# Reading the interface of a minibinder for a Bullifex DUF386 protein

The starting design is a 92-residue minibinder directed at a DUF386 domain-containing protein from Bullifex. All structures and binding outcomes here come from computation, and none is an experimental measurement.

Target sequence: MQLANGYNRMIITTIDQLSNYIPQIPLLDLVCSELKQSKLLSLDEGRYELFGDSVFYMVNLYTSSENNDMMYEFHKKYIDVQVMLSGSEVCLWSNTDADLNTIDPSIKDISFKYIEKESAKLYLDTGNVAIFFPGELHKPGLDSGYRKENRKIVFKIKY

Starting binder sequence: MSRKRRYFLVVVRGRRKDGRIDREPVVVTEEELEEVLEVLYNLSAVVQEVSEEEFERIRKKVRGLSAFLKLVSEDFEPIPGEEAPIRLEDLR

Backbone model:
């Protein structure tokens, strides 16, 4: 089965169930293997290469934020696999697709769009995984009302 | 040489003094962009060209340039592991 852009939408799952999605997402097996490594619980903040620039991840240590704007982010080159190892947050998601054809002079794979209304509020607790595909508008890092200090791993899989 | 005026959305991402990872947007004309990039020299930022229509829509919803520059210069710090600051040459 070959993946097509029109069939891939945000996935909410758990670390334990992530391997079920390997048939749909090339190179997700590398993410699943890395998640078995205990080092992720103690690595410093930073960027870590897993397979050149095709798969890498960032370790983010941060306090969650209030929702202060209507600015959603999206990516053009990479799938986001966001894994909450400790803590919790809310991530907003919008069913509105971003225009992937705009010229982005930045070398970073992140762009923004104002969205007036959310389509979903996703609760990302410890052990939860959220996957966002290129063009999907999401706003992570928001207060859930409970825990504000987070260790989140964001894997990037080149799309 | 006279050409179509260009508009940009700039979004800074950084760690606030209270530990939050946060972001702050501003919209600017091409002429204003150099001033913004000078303030952002060590911060993670995205510069994104937008249409005039988007510029006008966003401008009504975000902080003005002066307030943006003050906030970012006073309260944003770099996030470890994020890419180097954007330079003007990257906007070619």
């Amino acid at each position: 089965m070959q993946l097509a852009n029109g069939y891939n939408r945000m996935i909410i799952t758990t670390i334990d169930q992530l391997s079920n999605y390997i048939p749909q997402i090339p190179l997700l097996d590398l993410v699943c293997s890395e998640l078995k490594q205990s080092k992720l619980l103690s690595l410093d903040e930073g960027r870590y290469e897993l397979f050149g620039d095709s798969v890498f991840y960032m370790v983010n240590l941060y306090t969650s934020s209030e929702n202060n704007d209507m600015m959603y982010e999206f990516h053009k080159k990479y799938i986001d696999v966001q894994v909450m190892l400790s803590g919790s947050e809310v991530c907003l998601w919008s069913n509105t697709d971003a225009d992937l054809n705009t010229i982005d002079p930045s070398i970073k794979d992140i762009s923004f769009k104002y969205i007036e209304k959310e389509s979903a509020k996703l609760y990302l607790d410890t052990g939860n995984v959220a996957i966002f595909f290129p063009g999907e508008l999401h706003k992570p890092g928001l207060d859930s009302g409970y825990r504000k200090e987070n260790r989140k791993i964001v894997f990037k899989i080149k799309y | 040489m006279s050409r179509k005026r260009r508009y940009f959305l700039v979004v800074v991402r950084g760690r606030r003094k209270d530990g939050r990872i946060d972001r702050e947007p501003v919209v600017v004309t091409e002429e204003e962009l150099e001033e913004v990039l000078e303030v952002l020299y060590n911060l993670s930022a995205v510069v994104q060209e937008v249409s005039e229509e988007e510029f006008e829509r966003i401008r009504k919803k975000v902080r003005g340039l002066s307030a943006f520059l003050k906030l970012v210069s006073e309260d944003f710090e770099p996030i470890p592991g994020e890419e180097a600051p954007i330079r003007l040459e990257d906007l070619r």

The binder meets the target mainly through three strands. In strand 1, Leu9 and Val11 rest on target Met71 and Phe112, while Arg15 forms a salt bridge with target Glu45. Strand 2 runs past target Tyr62, Thr63 and Ser65, with a backbone-to-backbone hydrogen bond from Gly19 to target Thr63. Strand 3 brings Val46 and Gln48 to target Phe112, and helix 2 leans on target Tyr114.

Each variant is built from and compared with the reference, the best design up to that point. Substitutions are always in the binder, and target residues are identified as such.

## Strand 3 and helix 2

What happens with Ala45Arg/Gln48His, both in strand 3?

Result: The variant is predicted to bind far worse. In the reference, Ala45 grazes target Lys108 and Gln48 hydrogen-bonds to the backbone of target Phe112. Arginine might be repelled by the lysine, and histidine might miss the bond, but the variant has no reliable pose in which to check either idea.

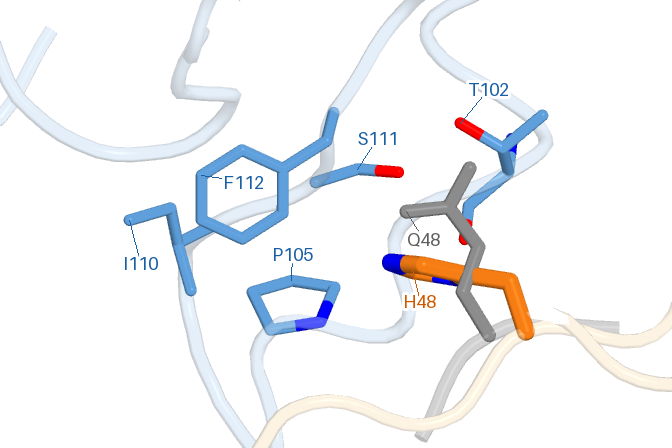
Gln48His is shown near target Ser111 and Phe112, with the old side chain gray, the new one orange and target residues blue. Here and below, any dashes link polar atoms that lie close in one sampled model; a bond that most other predictions lack is treated as absent in the text.

How does Gln48Glu/Lys61Arg, spanning strand 3 and helix 2, compare?

Result: It is predicted to bind worse, again with an uncertain placement. Glutamate lacks the amide hydrogens that glutamine can offer the target Phe112 backbone. Losing Gln48 could explain both this variant and the previous one, although replacing Lys61, which lies against target Tyr114, may also contribute.

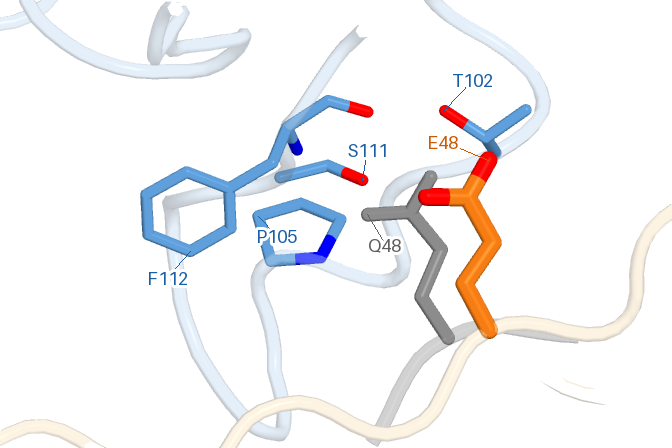
Gln48Glu appears beside target Ser111 and Phe112.

## Strand 2 and its surroundings

What does Arg20Ser do in strand 2?

Result: This variant is predicted to bind better and becomes the reference. Arg20 lies across target Thr63 and Ser65, whereas serine touches only the latter. Ile21 loses its backbone bond to target Ser65 and Arg23 its packing with target Lys139, but Asp22 gains hydrogen bonds to target Ser65 and Asn67. The small side chain probably lets the strand settle differently along this polar loop.

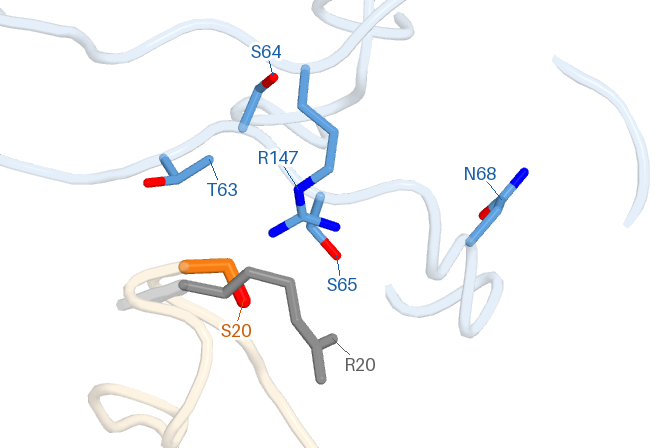
Arg20Ser is drawn with target Thr63, Ser65 and Arg147.

What follows from Ser20Arg/Pro85Ser, in strand 2 and the C-terminal loop?

Result: The pair is predicted to bind worse. The restored arginine sits close to the like charge of target Arg147, and Ile21 regains its bond while Asp22 loses both of its own. This reversal supports a preference for serine at 20. The effect of Ser85, which skims target Lys108 where proline had no lasting contact, cannot be separated out.

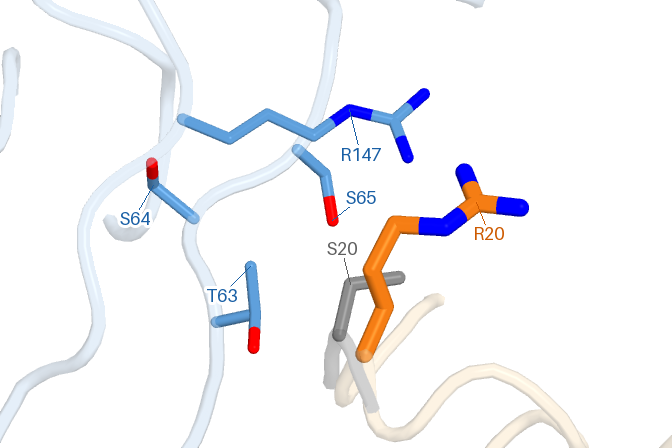
Ser20Arg is shown among target Thr63, Ser65 and Arg147.

Does Lys61His in helix 2 make a difference?

Result: Predicted binding is about the same, so the reference stands. Histidine keeps lysine's packing against target Tyr114 and adds a hydrogen bond to it. A new bond need not be a net gain, since polar groups give up water to form it.

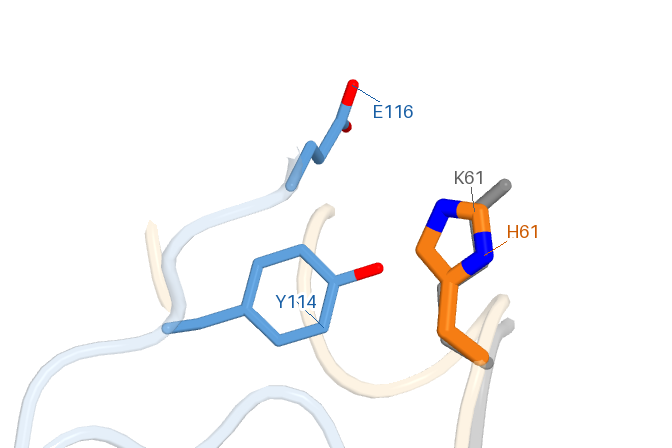
Lys61His appears with target Tyr114 and Glu116.

How does Pro25Trp in strand 2 fare?

Result: It is predicted to bind worse. Like proline, tryptophan touches target Asp69 and Met71, and it also bonds to the aspartate and reaches target Tyr114. Farther along the strand, however, Gly19 loses its backbone pairing with target Thr63, Ser20 leaves target Ser65, and Asp22 loses its bond to target Asn67. The bulky ring seems to lever the strand out of place.

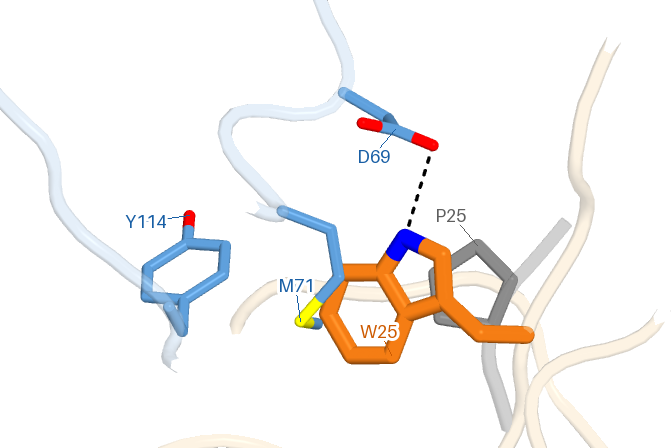
Pro25Trp is drawn beside target Asp69, Met71 and Tyr114.

## The C-terminal loop and the contacts around target Phe112

What comes of Gly81Phe/Glu83Ser in the C-terminal loop?

Result: The variant is predicted to bind far worse, and its position on the target is unresolved. In the reference, Gly81 brushes target Gly46 and Arg47, and Glu83 rests against target Lys108. Phenylalanine may crowd the site or distort a loop that needs glycine's flexibility, though neither substitution is tested alone.

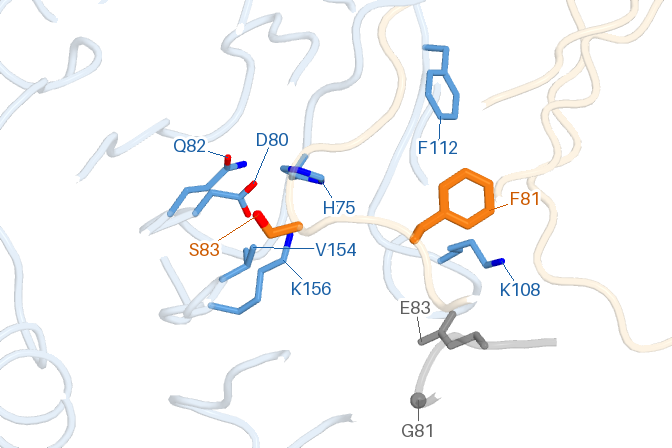
Gly81Phe/Glu83Ser is overlaid on the earlier design's pose, with target His75, Lys108 and Phe112 among the residues drawn.

What about Arg57Lys in helix 2?

Result: The prediction is essentially unchanged. Both side chains are long and positively charged, and both lie against target Tyr114, so lysine appears to do the same job.

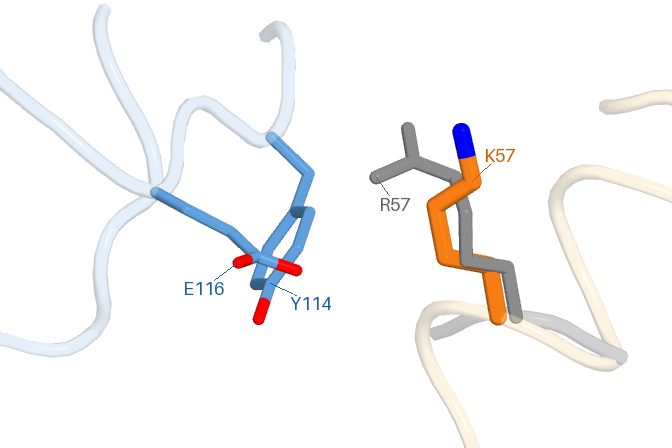
Arg57Lys is shown with target Tyr114 and Glu116.

How does Asp90Pro, near the C terminus, affect the design?

Result: This design is predicted to bind worse. Asp90 only skims target Ile107, and proline makes no lasting contact. Asp22 also stops packing against target Asn67. These small changes do not clearly explain the outcome, which might instead reflect proline's constraint on the backbone.

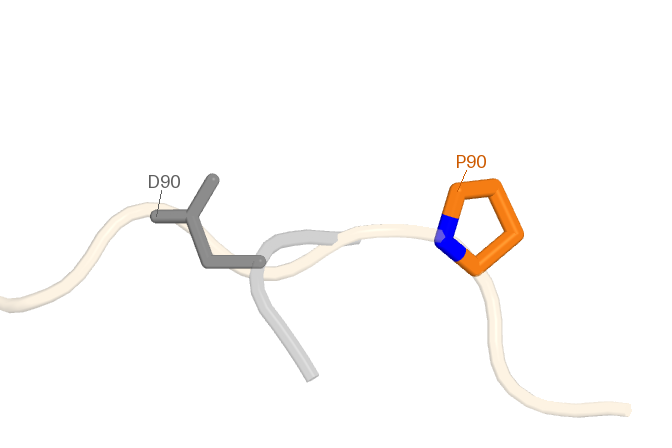
Asp90Pro is shown with the old binder overlaid on the new pose and no target residue near enough to draw.

What does Val46Ile in strand 3 bring?

Result: With isoleucine, the design is predicted to bind worse. Valine sits against target Ile110 and Phe112, and isoleucine keeps both contacts while also reaching target Lys108. This hydrophobic patch may already be snug, leaving little room for another carbon.

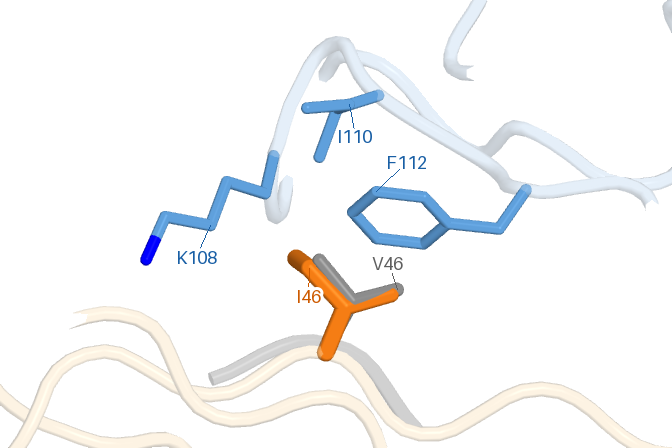
Val46Ile appears among target Lys108, Ile110 and Phe112.

What is the effect of Arg23Thr/Lys61His, in strand 2 and helix 2?

Result: The variant is predicted to bind far better, and both substitutions pass into the new reference. Arg23 makes salt bridges with target Asp69 and Glu73 and hydrogen bonds involving target Asn67 and Met71, but it also approaches the positive charge of target Lys139. Threonine simply bonds to target Asp69 and stays against target Phe112. Ile21 gains contact with target Asn60, while His61 lies on target Tyr114 as lysine did.

Because Lys61His alone is neutral, Arg23Thr probably supplies the gain, though the two could cooperate. Avoiding repulsion and the cost of confining a long, charged side chain may outweigh the lost salt bridges.

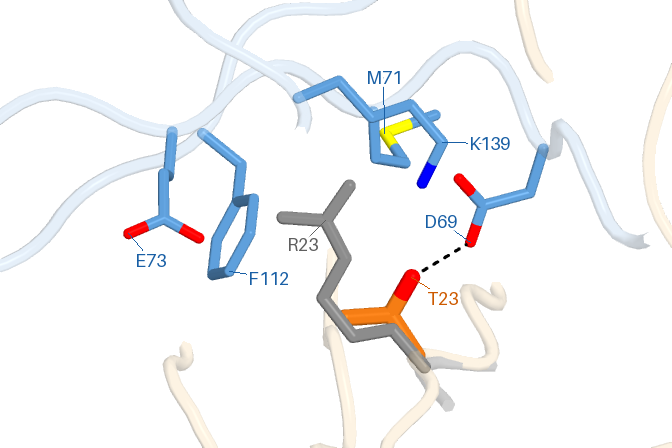
Arg23Thr is drawn with target Asp69, Glu73, Phe112 and Lys139.

## The rim of the interface and strand 1

How does Glu83Phe behave in the C-terminal loop?

Result: No real change in binding is predicted. Glutamate now only grazes target Ile107 and Lys108, while phenylalanine settles against target Lys108 and Ile110. The extra packing apparently earns little here.

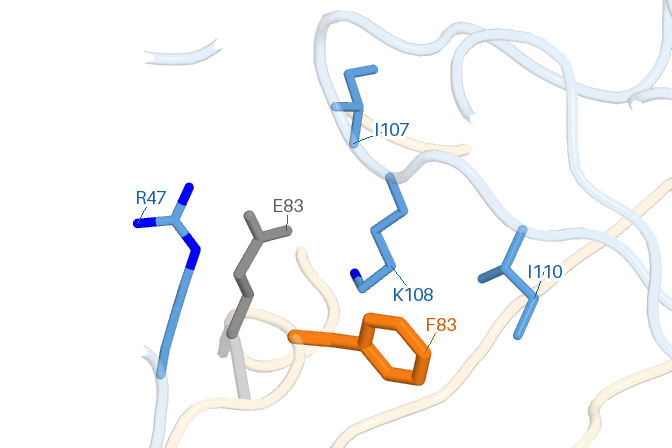
Glu83Phe is shown near target Ile107, Lys108 and Ile110.

What happens when strand 2 carries Ile21Ala?

Result: It is predicted to bind about as well as the reference. Alanine still touches target Tyr62 but no longer reaches target Asn60, suggesting that isoleucine's additional reach is dispensable.

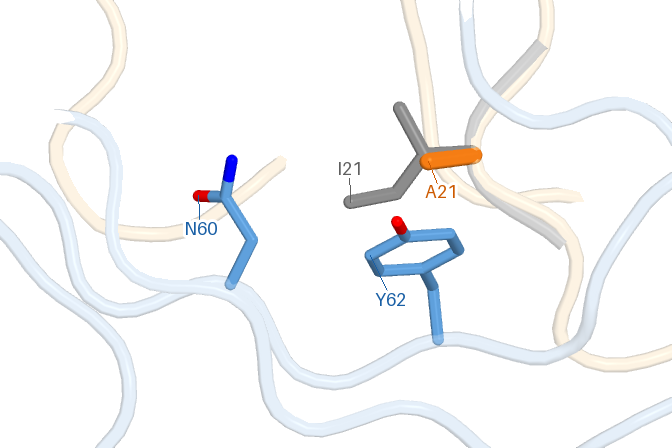
Ile21Ala appears beside target Asn60 and Tyr62.

How does Arg57Lys/Glu83Asp, in helix 2 and the loop, compare?

Result: The two designs are level in predicted binding. In this reference, Arg57 bonds to the backbone of target Tyr114 and forms a salt bridge with target Glu116. Lysine retains only the packing on that tyrosine, so the polar contacts seem optional. The shorter Asp83 still brushes target Lys108.

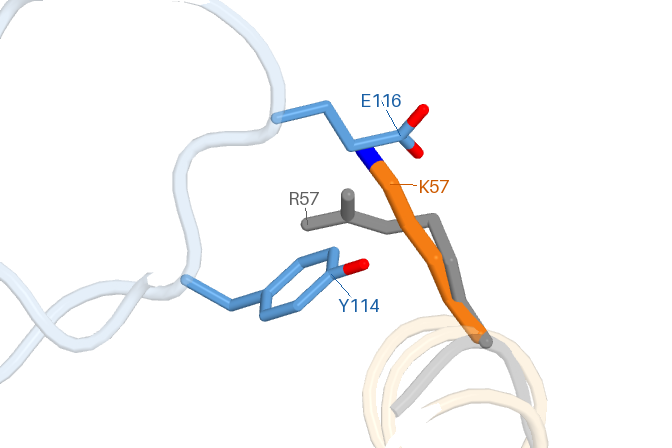
Arg57Lys is drawn next to target Tyr114 and Glu116.

And what of Phe55Tyr/Glu83Asp, in the same two regions?

Result: The predicted difference is negligible. Neither ring at 55 has a sustained contact with the target, and Asp83 again just skims target Lys108. The tolerance of position 83 hints that Gly81Phe caused the earlier loop variant's setback, although serine at 83 is never isolated.

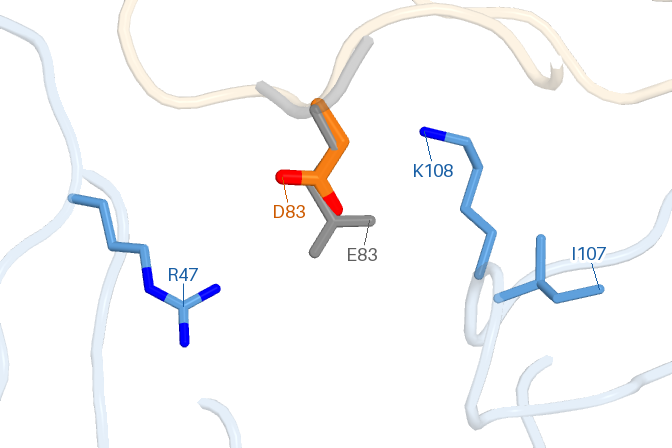
Glu83Asp is shown with target Arg47, Ile107 and Lys108.

What does Ala84Glu do in the loop?

Result: Predicted binding holds steady. Position 84 hydrogen-bonds to target Lys108 through its backbone, which either amino acid can provide.

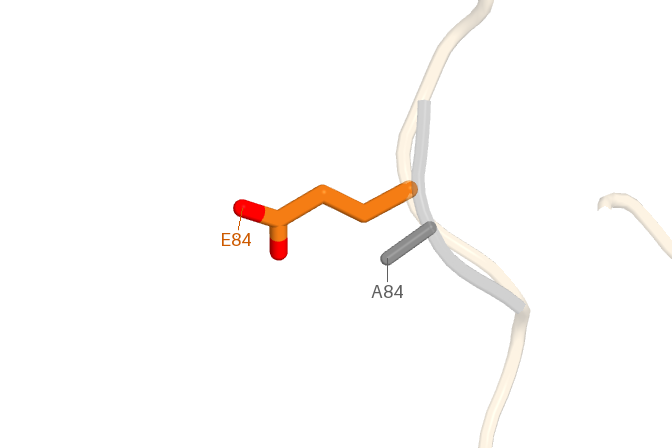
Ala84Glu is shown with no target residue close enough to draw.

Does Arg92Ser, at the C terminus, alter anything?

Result: The variant is predicted to bind much as before. Neither residue holds on to the target, which probably explains why removing the charge matters so little.

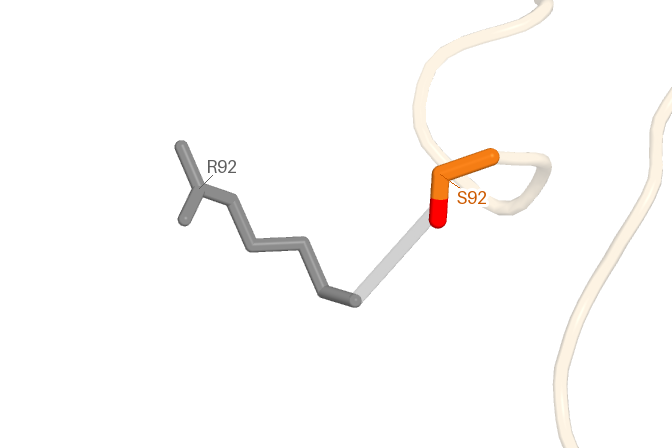
Arg92Ser appears with the old binder overlaid on the new pose and no target residue within drawing range.

How does Val11Leu/Glu54Val, in strand 1 and helix 2, fare?

Result: It is predicted to bind far worse. Leucine touches target Met71 and Phe112 just as valine does, while Val54 loses glutamate's faint contact with target Tyr114. Ser44 gains a bond to target Lys108 and Ile58 reaches target Met71, but Arg57 loses its salt bridge with target Glu116. Since Arg57Lys gives up that bridge at no apparent cost, crowding by leucine or a disturbed helix is a likelier cause. The pair does not distinguish between them.

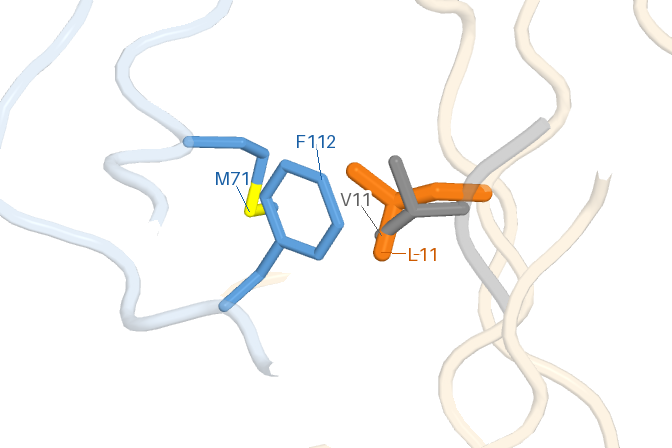
Val11Leu is drawn against target Met71 and Phe112.

## What the target asks of a binder

The best design carries Arg20Ser/Arg23Thr/Lys61His. It is predicted to bind far better than the starting design, with a confidently modelled interface.

Final binder sequence: MSRKRRYFLVVVRGRRKDGSIDTEPVVVTEEELEEVLEVLYNLSAVVQEVSEEEFERIRKHVRGLSAFLKLVSEDFEPIPGEEAPIRLEDLR

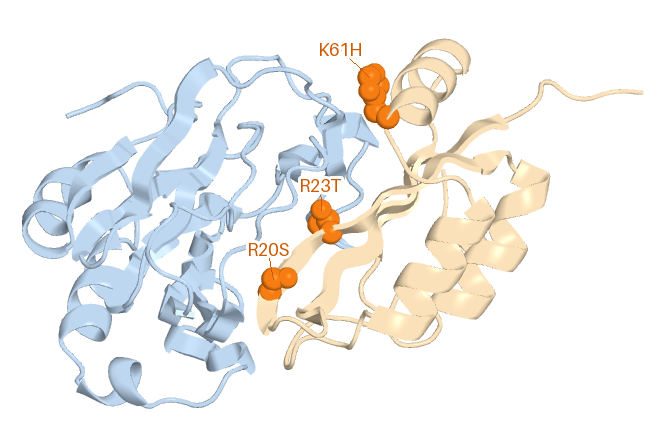
The whole final complex shows the target in pale blue, the binder in pale orange and the side chains changed from the start as orange spheres.

The predictions favor compact nonpolar side chains over target Met71 and Phe112, where Leu9, Val11, Pro25 and Val46 form the hydrophobic center. Along strand 2, they favor small polar residues at 20 and 23, with Asp22 bonding to target Ser65 and Asn67 and Gly19 pairing with target Thr63. Gln48 and Gly81 look worth keeping, though the evidence comes only from paired substitutions. Arg15 holds its salt bridge to target Glu45 but is untested.

Helix 2 covers target Tyr114 with Ile58, arginine or lysine at 57, and lysine or histidine at 61. Positions 21, 55, 83, 84 and 92 also show some latitude. The predictions disfavor arginine near target Arg147 and Lys139, extra bulk at 25, 46 and possibly 11, and proline at 90. On this surface, they reward side chains that let the strands sit well more than those that merely add contacts.